Nanobody mutations against bacterial methylglyoxal synthase

Target, methylglyoxal synthase: MKKTTRTMAAHKHVALVAHDNCKGELLRWVTENKEKLQRHFLYATGTTGHMLSKETGLAIKSMISGPMGGDQQLGALISEGKIDVLIFFWDPLNAVPHDPDVKALLRIASVWNIPVATNRASAKFLFSSSLMEQEVQIEIPDYQAYLAERT

Starting nanobody, numbered sequentially along the chain: QVQLQESGGGLVQPGSSLRLSCAASGFTFSFFSMHWVRQAPGKGPEWVSSIHVDSGTINYATSVKGRFSISRDNPSKTLYLQMNSLRPEDSAVYYCAALGFVFSGDGVSLEVYRGQGTQVTVSS

Here is the predicted structure of the unmutated complex.
Amino acid sequence: MKKTTRTMAAHKHVALVAHDNCKGELLRWVTENKEKLQRHFLYATGTTGHMLSKETGLAIKSMISGPMGGDQQLGALISEGKIDVLIFFWDPLNAVPHDPDVKALLRIASVWNIPVATNRASAKFLFSSSLMEQEVQIEIPDYQAYLAERT
Amino acid sequence: QVQLQESGGGLVQPGSSLRLSCAASGFTFSFFSMHWVRQAPGKGPEWVSSIHVDSGTINYATSVKGRFSISRDNPSKTLYLQMNSLRPEDSAVYYCAALGFVFSGDGVSLEVYRGQGTQVTVSS
């Protein structure tokens, strides 16, 4: 697939996603980093978004829950350049049926070349970077070229 | 089974208006970006317009900007193209296309679907 570039703005669009068993960990991380996160536009799946907003006071746009298509909605937004960073705390041992699809989301994030953190340590490294506060150019698939080749 | 069915084409005079429709089925319409592409005889395909899943991002080719308007109605799974001030150079087969991810048990794929097209002819 041909490549092009897009620019992440200095204020990032950050998706916050967790399997049910990891929501507490995500809440702790978000609470600890509330000041940094306030500078960004925050998105979450439905029940996670509601819980985080209630507990932290952060403005978070909620998506449809995972069983209702929230992970597919997130994947579409990533592919359209609307999400810059994915924080996805997933449970490798005990996923439940309505948990967001790990394989699909990680594959989409990799193809669209956005930073991903799947645990608190990775999120700590990511949010310590000065790049979180700067414009950043990233290489992405050329979506329009892909369409043109198939139409 | 995925289907995209264009309609609304026809033979019209320069300066006329036409509204194209594209009825979609067999996929989750609201999770796909939607596009119009046209192809005139003897030419390659030409991108016309796109509307993203959130309907907040709309783009037009320079040749149609200001004259054409794309819209989508997610509940009815229908894409539209309002074409005003039509010119002879707008004559083409107009195709509806969808681009998006399909999630499966084995992973995810990036899919492009295209309809059969509808003919638009603008002549005196």
């Amino acid at each position: 697939m041909k490549k092009t570039t897009r620019t992440m703005a200095a204020h990032k669009h950050v998706a916050l996603v967790a399997h049910d068993n990891c929501k507490g960990e995500l809440l702790r991380w978000v609470t600890e980093n509330k000041e940094k996160l306030q500078r960004h536009f925050l998105y979450a799946t439905g029940t996670t978004g509601h819980m985080l907003s209630k507990e932290t006071g952060l403005a978070i746009k909620s998506m449809i829950s995972g069983p209702m298509g929230g992970d597919q909605q997130l994947g579409a937004l990533i592919s359209e350049g609307k999400i810059d960073v994915l924080i996805f705390f997933w449970d490798p041992l005990n996923a439940v049926p309505h948990d967001p699809d790990v394989k699909a989301l990680l594959r989409i994030a990799s193809v669209w070349n956005i930073p991903v953190a799947t645990n608190r340590a990775s999120a700590k490294f990511l949010f310590s970077s000065s790049l979180m506060e700067q414009e950043v150019q990233i290489e992405i698939p050329d979506y329009q070229a892909y369409l043109a080749e198939r139409t | 089974q995925v289907q995209l069915q264009e309609s609304g084409g026809g033979l019209v005079q320069p300066g006329s208006s036409l509204r194209l429709s594209c009825a979609a089925s067999g996929f989750t319409f609201s999770f796909f970006s939607m596009h119009w592409v046209r192809q005139a005889p003897g030419k390659g395909p030409e991108w016309v317009s796109s509307i993203h899943v959130d309907s907040g991002t709309i783009n037009y080719a320079t040749s149609v900007k200001g004259r054409f308007s794309i819209s989508r109605d997610n509940p009815s799974k229908t894409l539209y193209l309002q074409m005003n001030s039509l010119r002879p150079e707008d004559s083409a087969v107009y195709y509806c296309a969808a681009l998006g991810f399909v999630f499966s048990g084995d992973g995810v794929s990036l899919e492009v679907y295209r309809g059969q097209g509808t003919q638009v002819t603008v002549s005196s």

All structures and binding effects here are computed predictions, and experiments might show something different.

1. Gain, loss or no change from the binder mutations Thr57→Val and Leu110→Phe?

Result: A large predicted loss against the parent, here the starting nanobody. In the parent, Thr57 in CDR2 hydrogen-bonds to target Lys82, while Leu110 in CDR3 lies against target Tyr146 and makes a backbone hydrogen bond to it. The mutant cannot be placed reliably, so its contacts are unknown.

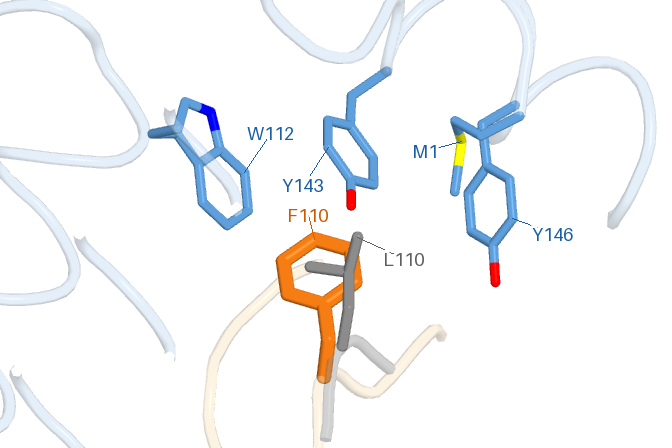
Leu110→Phe near target Trp112, Tyr143 and Tyr146, with the old side chain gray, the new one orange and target residues blue. Only one of the repeated predictions is pictured each time, with dashes for its possible hydrogen bonds; the text follows the consensus of the predictions, so the two can differ.

2. With Phe31→Leu and Thr57→Leu, what happens to binding?

Result: Predicted binding decreases. The parent's Phe31, in CDR1, rests on target Gly69, Gln72 and Gln73. Leucine supplies neither that flat ring nor the hydroxyl of Thr57, but with no dependable model of the complex, either explanation is tentative.

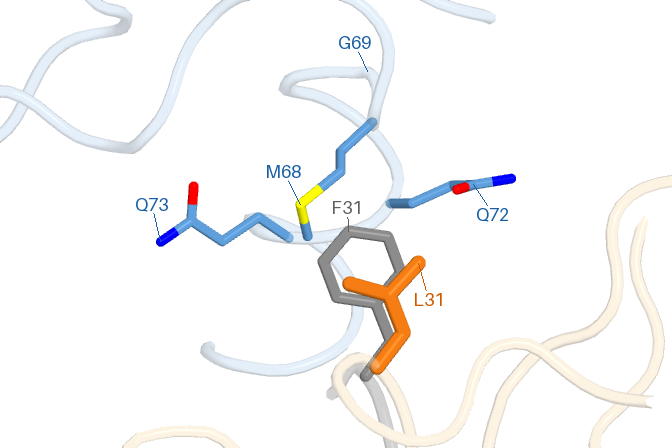
Phe31→Leu near target Gly69, Gln72 and Gln73.

3. Do Phe31→Asp and Asp54→Leu strengthen or weaken the complex?

Result: They weaken the predicted complex greatly. The binder gives up both its ring at 31 and the CDR2 carboxylate that pairs with target Lys82. Either could matter, and the mutant's binding geometry is uncertain.

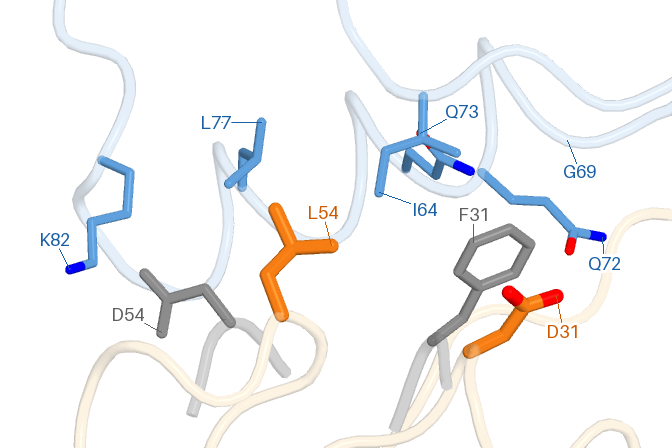
Phe31→Asp and Asp54→Leu near target Gly69, Gln72, Gln73 and Lys82.

4. Gain, loss or no change from Ser33→Thr and Phe101→Tyr?

Result: A large predicted gain, and this mutant becomes the parent. In CDR1, Ser33 only grazes target Glu80, whereas Thr33 hydrogen-bonds to it. In CDR3, Tyr101 keeps the ring's packing against target Ser79 and Ile108 and now hydrogen-bonds to Trp112. Together, the new bonds may outweigh the loss of those from binder Thr57 and Leu110.

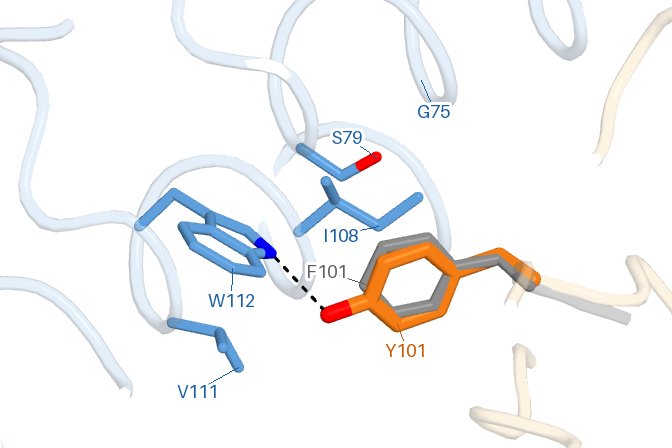
Phe101→Tyr near target Ser79, Ile108 and Trp112.

5. If Gly56→Asp is introduced, what happens to binding?

Result: Predicted binding increases, and the mutation is carried forward. Gly56 in CDR2 has no consistent partner, while aspartate forms a salt bridge with target Lys82. Matching that positive charge probably explains the gain.

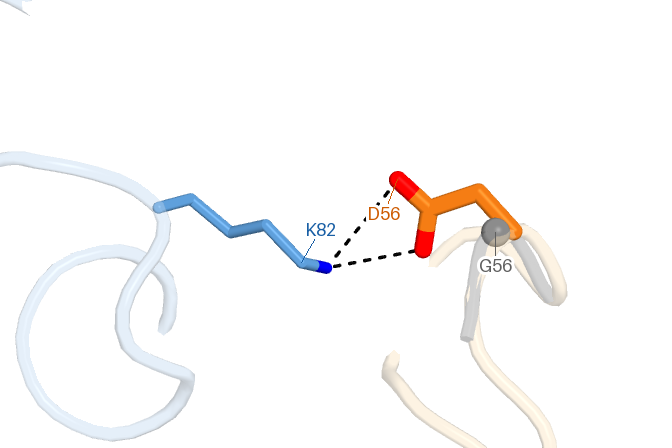
Gly56→Asp near target Lys82.

6. Do Asp56→Asn and Leu110→Asp strengthen or weaken the complex?

Result: They weaken the modelled complex sharply. Neutral Asn56 loses the salt bridge to target Lys82. Asp110 forms one with target Arg107, but gives up leucine's packing against Tyr143 and Tyr146. The new charge pair apparently cannot repay these losses.

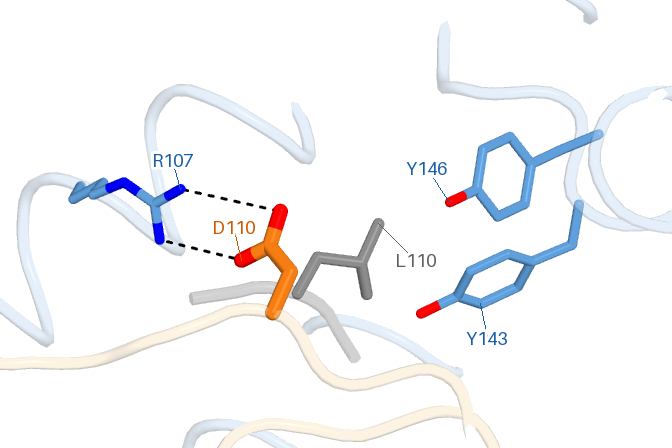
Leu110→Asp near target Arg107, Tyr143 and Tyr146.

7. Gain, loss or no change from Thr57→Asn?

Result: A large predicted loss. In this parent Thr57 only brushes target Lys82, and asparagine makes no lasting contact. Binder Phe31 also loses touch with target Gly69, but these small changes do not explain so large an effect.

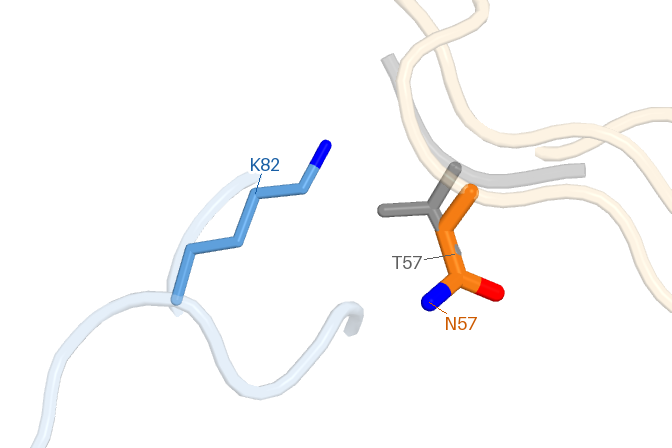
Thr57→Asn near target Lys82.

8. What happens to binding with Thr33→Ile and Val108→Glu?

Result: Predicted binding decreases steeply, with no reliable pose. Isoleucine lacks the hydroxyl that Thr33 offers target Glu80. Val108 in CDR3 nestles against target Ala104, Arg107 and Ile108, a partly nonpolar patch where glutamate may be costly to bury.

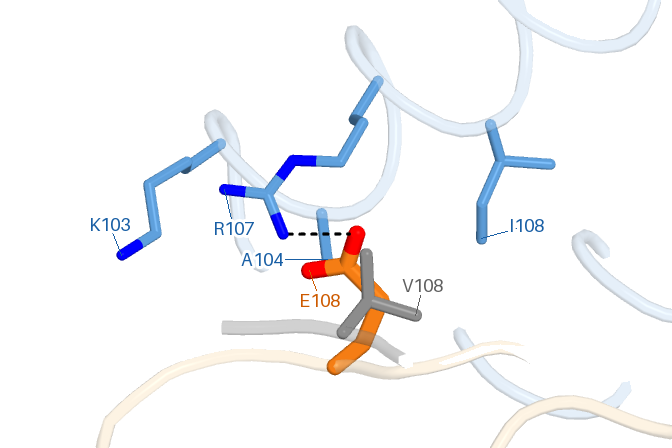
Val108→Glu near target Ala104, Arg107 and Ile108.

9. Do Phe103→Ile and Val112→Ala strengthen or weaken the complex?

Result: They are predicted to weaken it. Both CDR3 side chains shrink. Ile103 still meets target Gln72, Asp101 and Ala104 but loses Asp71 and Ile108. Val112 packs against target Tyr146 and Arg150, whereas alanine scarcely reaches Tyr146. Thinner packing is the likely cost.

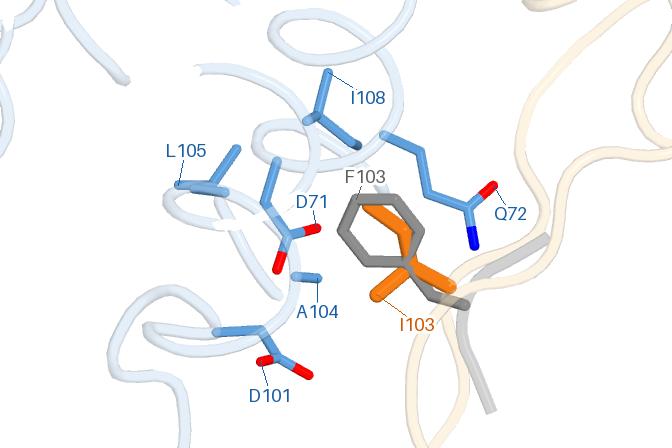
Phe103→Ile near target Asp71, Gln72, Asp101, Ala104 and Ile108.

10. Gain, loss or no change from Val108→Trp?

Result: A large computed loss. Tryptophan keeps target Ala104 but trades Arg107 and Ile108 for Asp71 and Gln72, the very residues that binder Phe103 now loses. The bulky indole appears to crowd Phe103 out of its place.

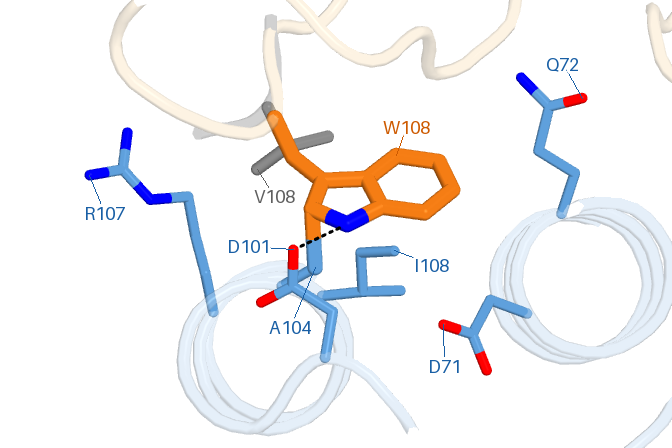
Val108→Trp near target Asp71, Gln72, Ala104, Arg107 and Ile108.

11. With Phe31→Lys and Phe103→Thr, what happens to binding?

Result: Predicted binding decreases greatly. Two binder rings that both touch target Gln72 give way to a flexible cation and a small polar group. Lost packing is plausible, though the mutant's position is too uncertain to confirm it.

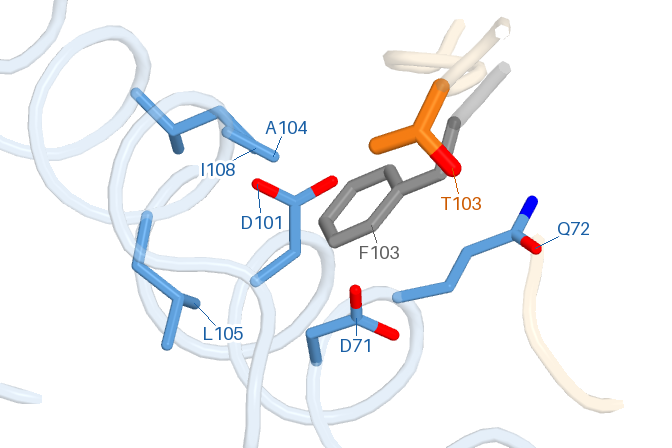
Phe103→Thr near target Gln72, Ala104 and Ile108.

12. Do Asp56→Arg and Phe103→Leu strengthen or weaken the complex?

Result: They weaken the predicted complex severely. Arg56 carries the same charge as target Lys82, and the salt bridge disappears. Leu103 merely skims target Asp71, Gln72 and Ala104, suggesting that hydrophobicity alone cannot replace the ring's broad face.

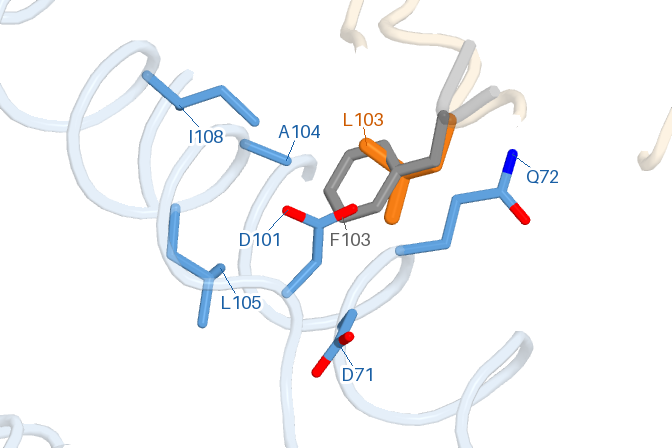
Phe103→Leu near target Asp71, Gln72 and Ala104.

13. Gain, loss or no change from Phe31→Leu and His35→Glu?

Result: A large predicted loss, with no trustworthy structure. In this parent's CDR1, Phe31 covers target Ile64, Gly69, Gln72 and Gln73, and His35 leans on target Leu147. Leucine may cover less surface, and glutamate may sit poorly beside a nonpolar partner.

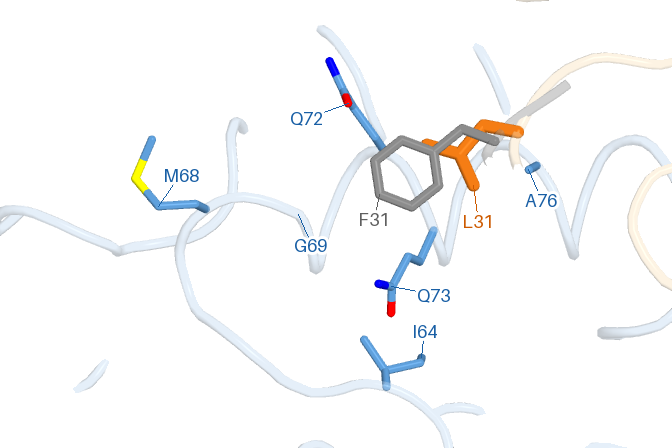
Phe31→Leu near target Ile64, Gly69, Gln72 and Gln73.

14. If Phe31→Trp and Val108→Tyr are introduced, what happens to binding?

Result: Computed binding decreases sharply. Both mutations enlarge side chains that already lie against the target. Crowding would fit the behavior of tryptophan at binder position 108, but no clear pose emerges to check this.

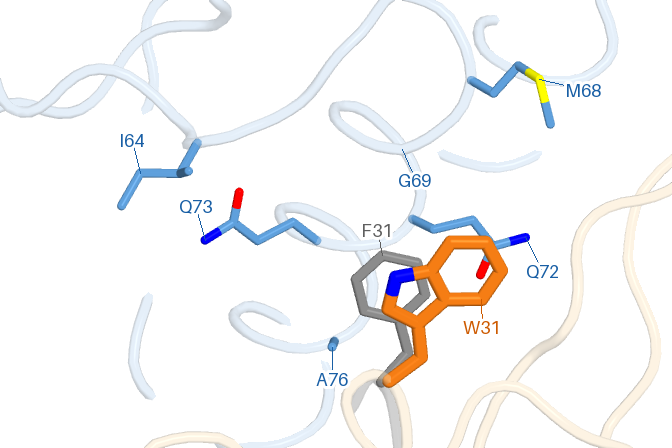
Phe31→Trp near target Ile64, Gly69, Gln72 and Gln73.

15. Do Gly107→Ser and Val112→Ala strengthen or weaken the complex?

Result: They weaken it in the prediction. CDR3 position 107 hardly meets target Arg107 as either glycine or serine. Ala112 loses valine's packing against target Tyr146 and Arg150, making it the likelier cause, although it is not tested alone.

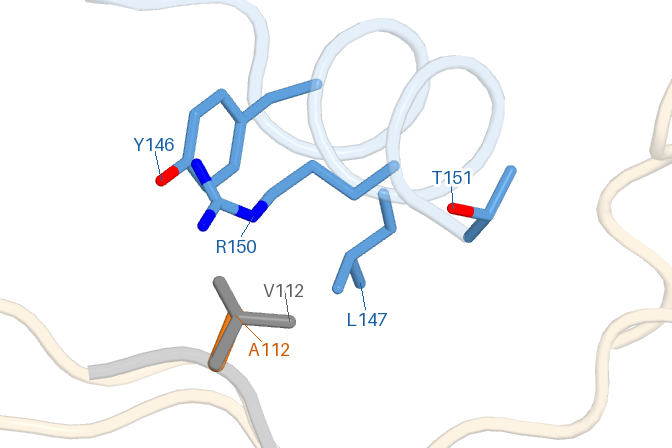
Val112→Ala near target Tyr146 and Arg150.

16. Gain, loss or no change from Asp56→Tyr and Val112→Ala?

Result: A large predicted loss. Tyr56 forfeits the salt bridge to target Lys82, and Ala112 makes only glancing contacts. The drop exceeds those of mutants 9 and 15, which share Ala112, suggesting an added cost at binder position 56.

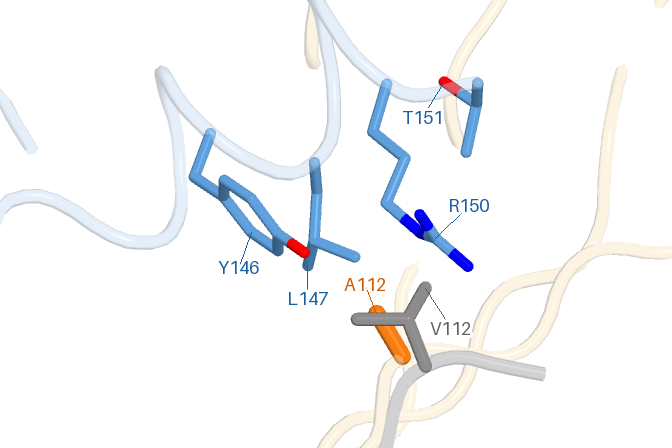
Val112→Ala near target Tyr146, Leu147 and Arg150.

17. What happens to binding with Val53→Ile and Ser104→Arg?

Result: Predicted binding increases, and this mutant becomes the parent. In CDR2, Ile53 keeps valine's packing and backbone hydrogen bond with target Glu80 and also reaches Ala76 and Leu77. CDR3 position 104 only grazes target Asp101 before and after. The added nonpolar contact is the likelier source of the gain, but neither mutation is isolated.

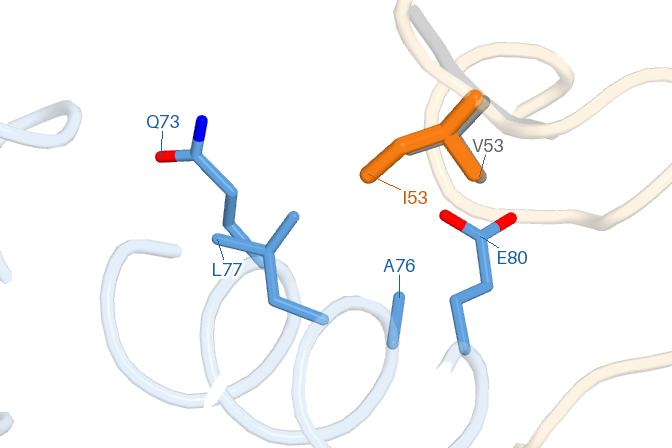
Val53→Ile near target Ala76, Leu77 and Glu80.

18. Do Asp56→Ile and Phe103→Leu strengthen or weaken the complex?

Result: They weaken the modelled complex greatly. Ile56 cannot pair with target Lys82, and Leu103 retains only target Ala104 among the ring's partners. Binder Asp54 takes over the salt bridge, which apparently does not compensate.

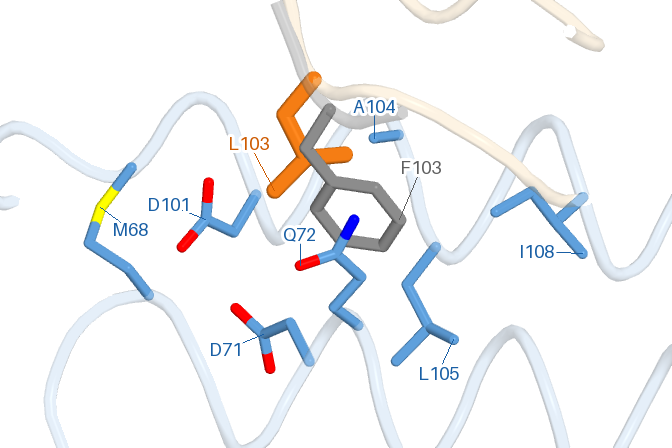
Phe103→Leu near target Asp71, Gln72, Ala104 and Ile108.

The best design overall is mutant 17, which carries Ser33→Thr, Val53→Ile, Gly56→Asp, Phe101→Tyr and Ser104→Arg. Its interface is confidently modelled, and it is predicted to bind far better than the starting nanobody.

Final sequence: QVQLQESGGGLVQPGSSLRLSCAASGFTFSFFTMHWVRQAPGKGPEWVSSIHIDSDTINYATSVKGRFSISRDNPSKTLYLQMNSLRPEDSAVYYCAALGYVFRGDGVSLEVYRGQGTQVTVSS

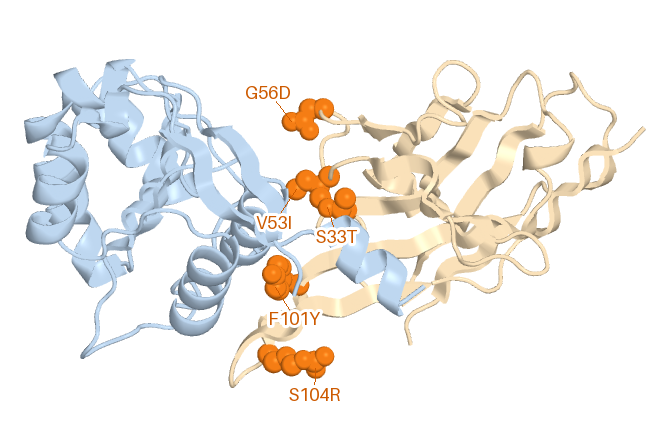
The final complex, with the target pale blue, the binder pale orange and side chains that differ from the start as orange spheres.

Against this target, the predictions favor closely fitted nonpolar side chains. Binder Phe31 and Phe103 cover the surface around target Gln72, and compact Val108 sits by target Ala104 and Ile108. Binder Leu110 and Val112 lie along the helix bearing target Tyr146, while binder Ile53 reaches target Ala76 and Leu77.

They also favor specific polar partners on the binder. The clearest is Asp56, opposite target Lys82. The hydroxyl-bearing Thr33 and Tyr101, supported only as a pair, hydrogen-bond to target Glu80 and Trp112 respectively.

The predictions disfavor tryptophan at binder position 108 and asparagine at 57. With less certainty, because the mutations come in pairs, they also argue against replacing Phe31 or Phe103, shrinking Val112 or removing the negative charge at 56.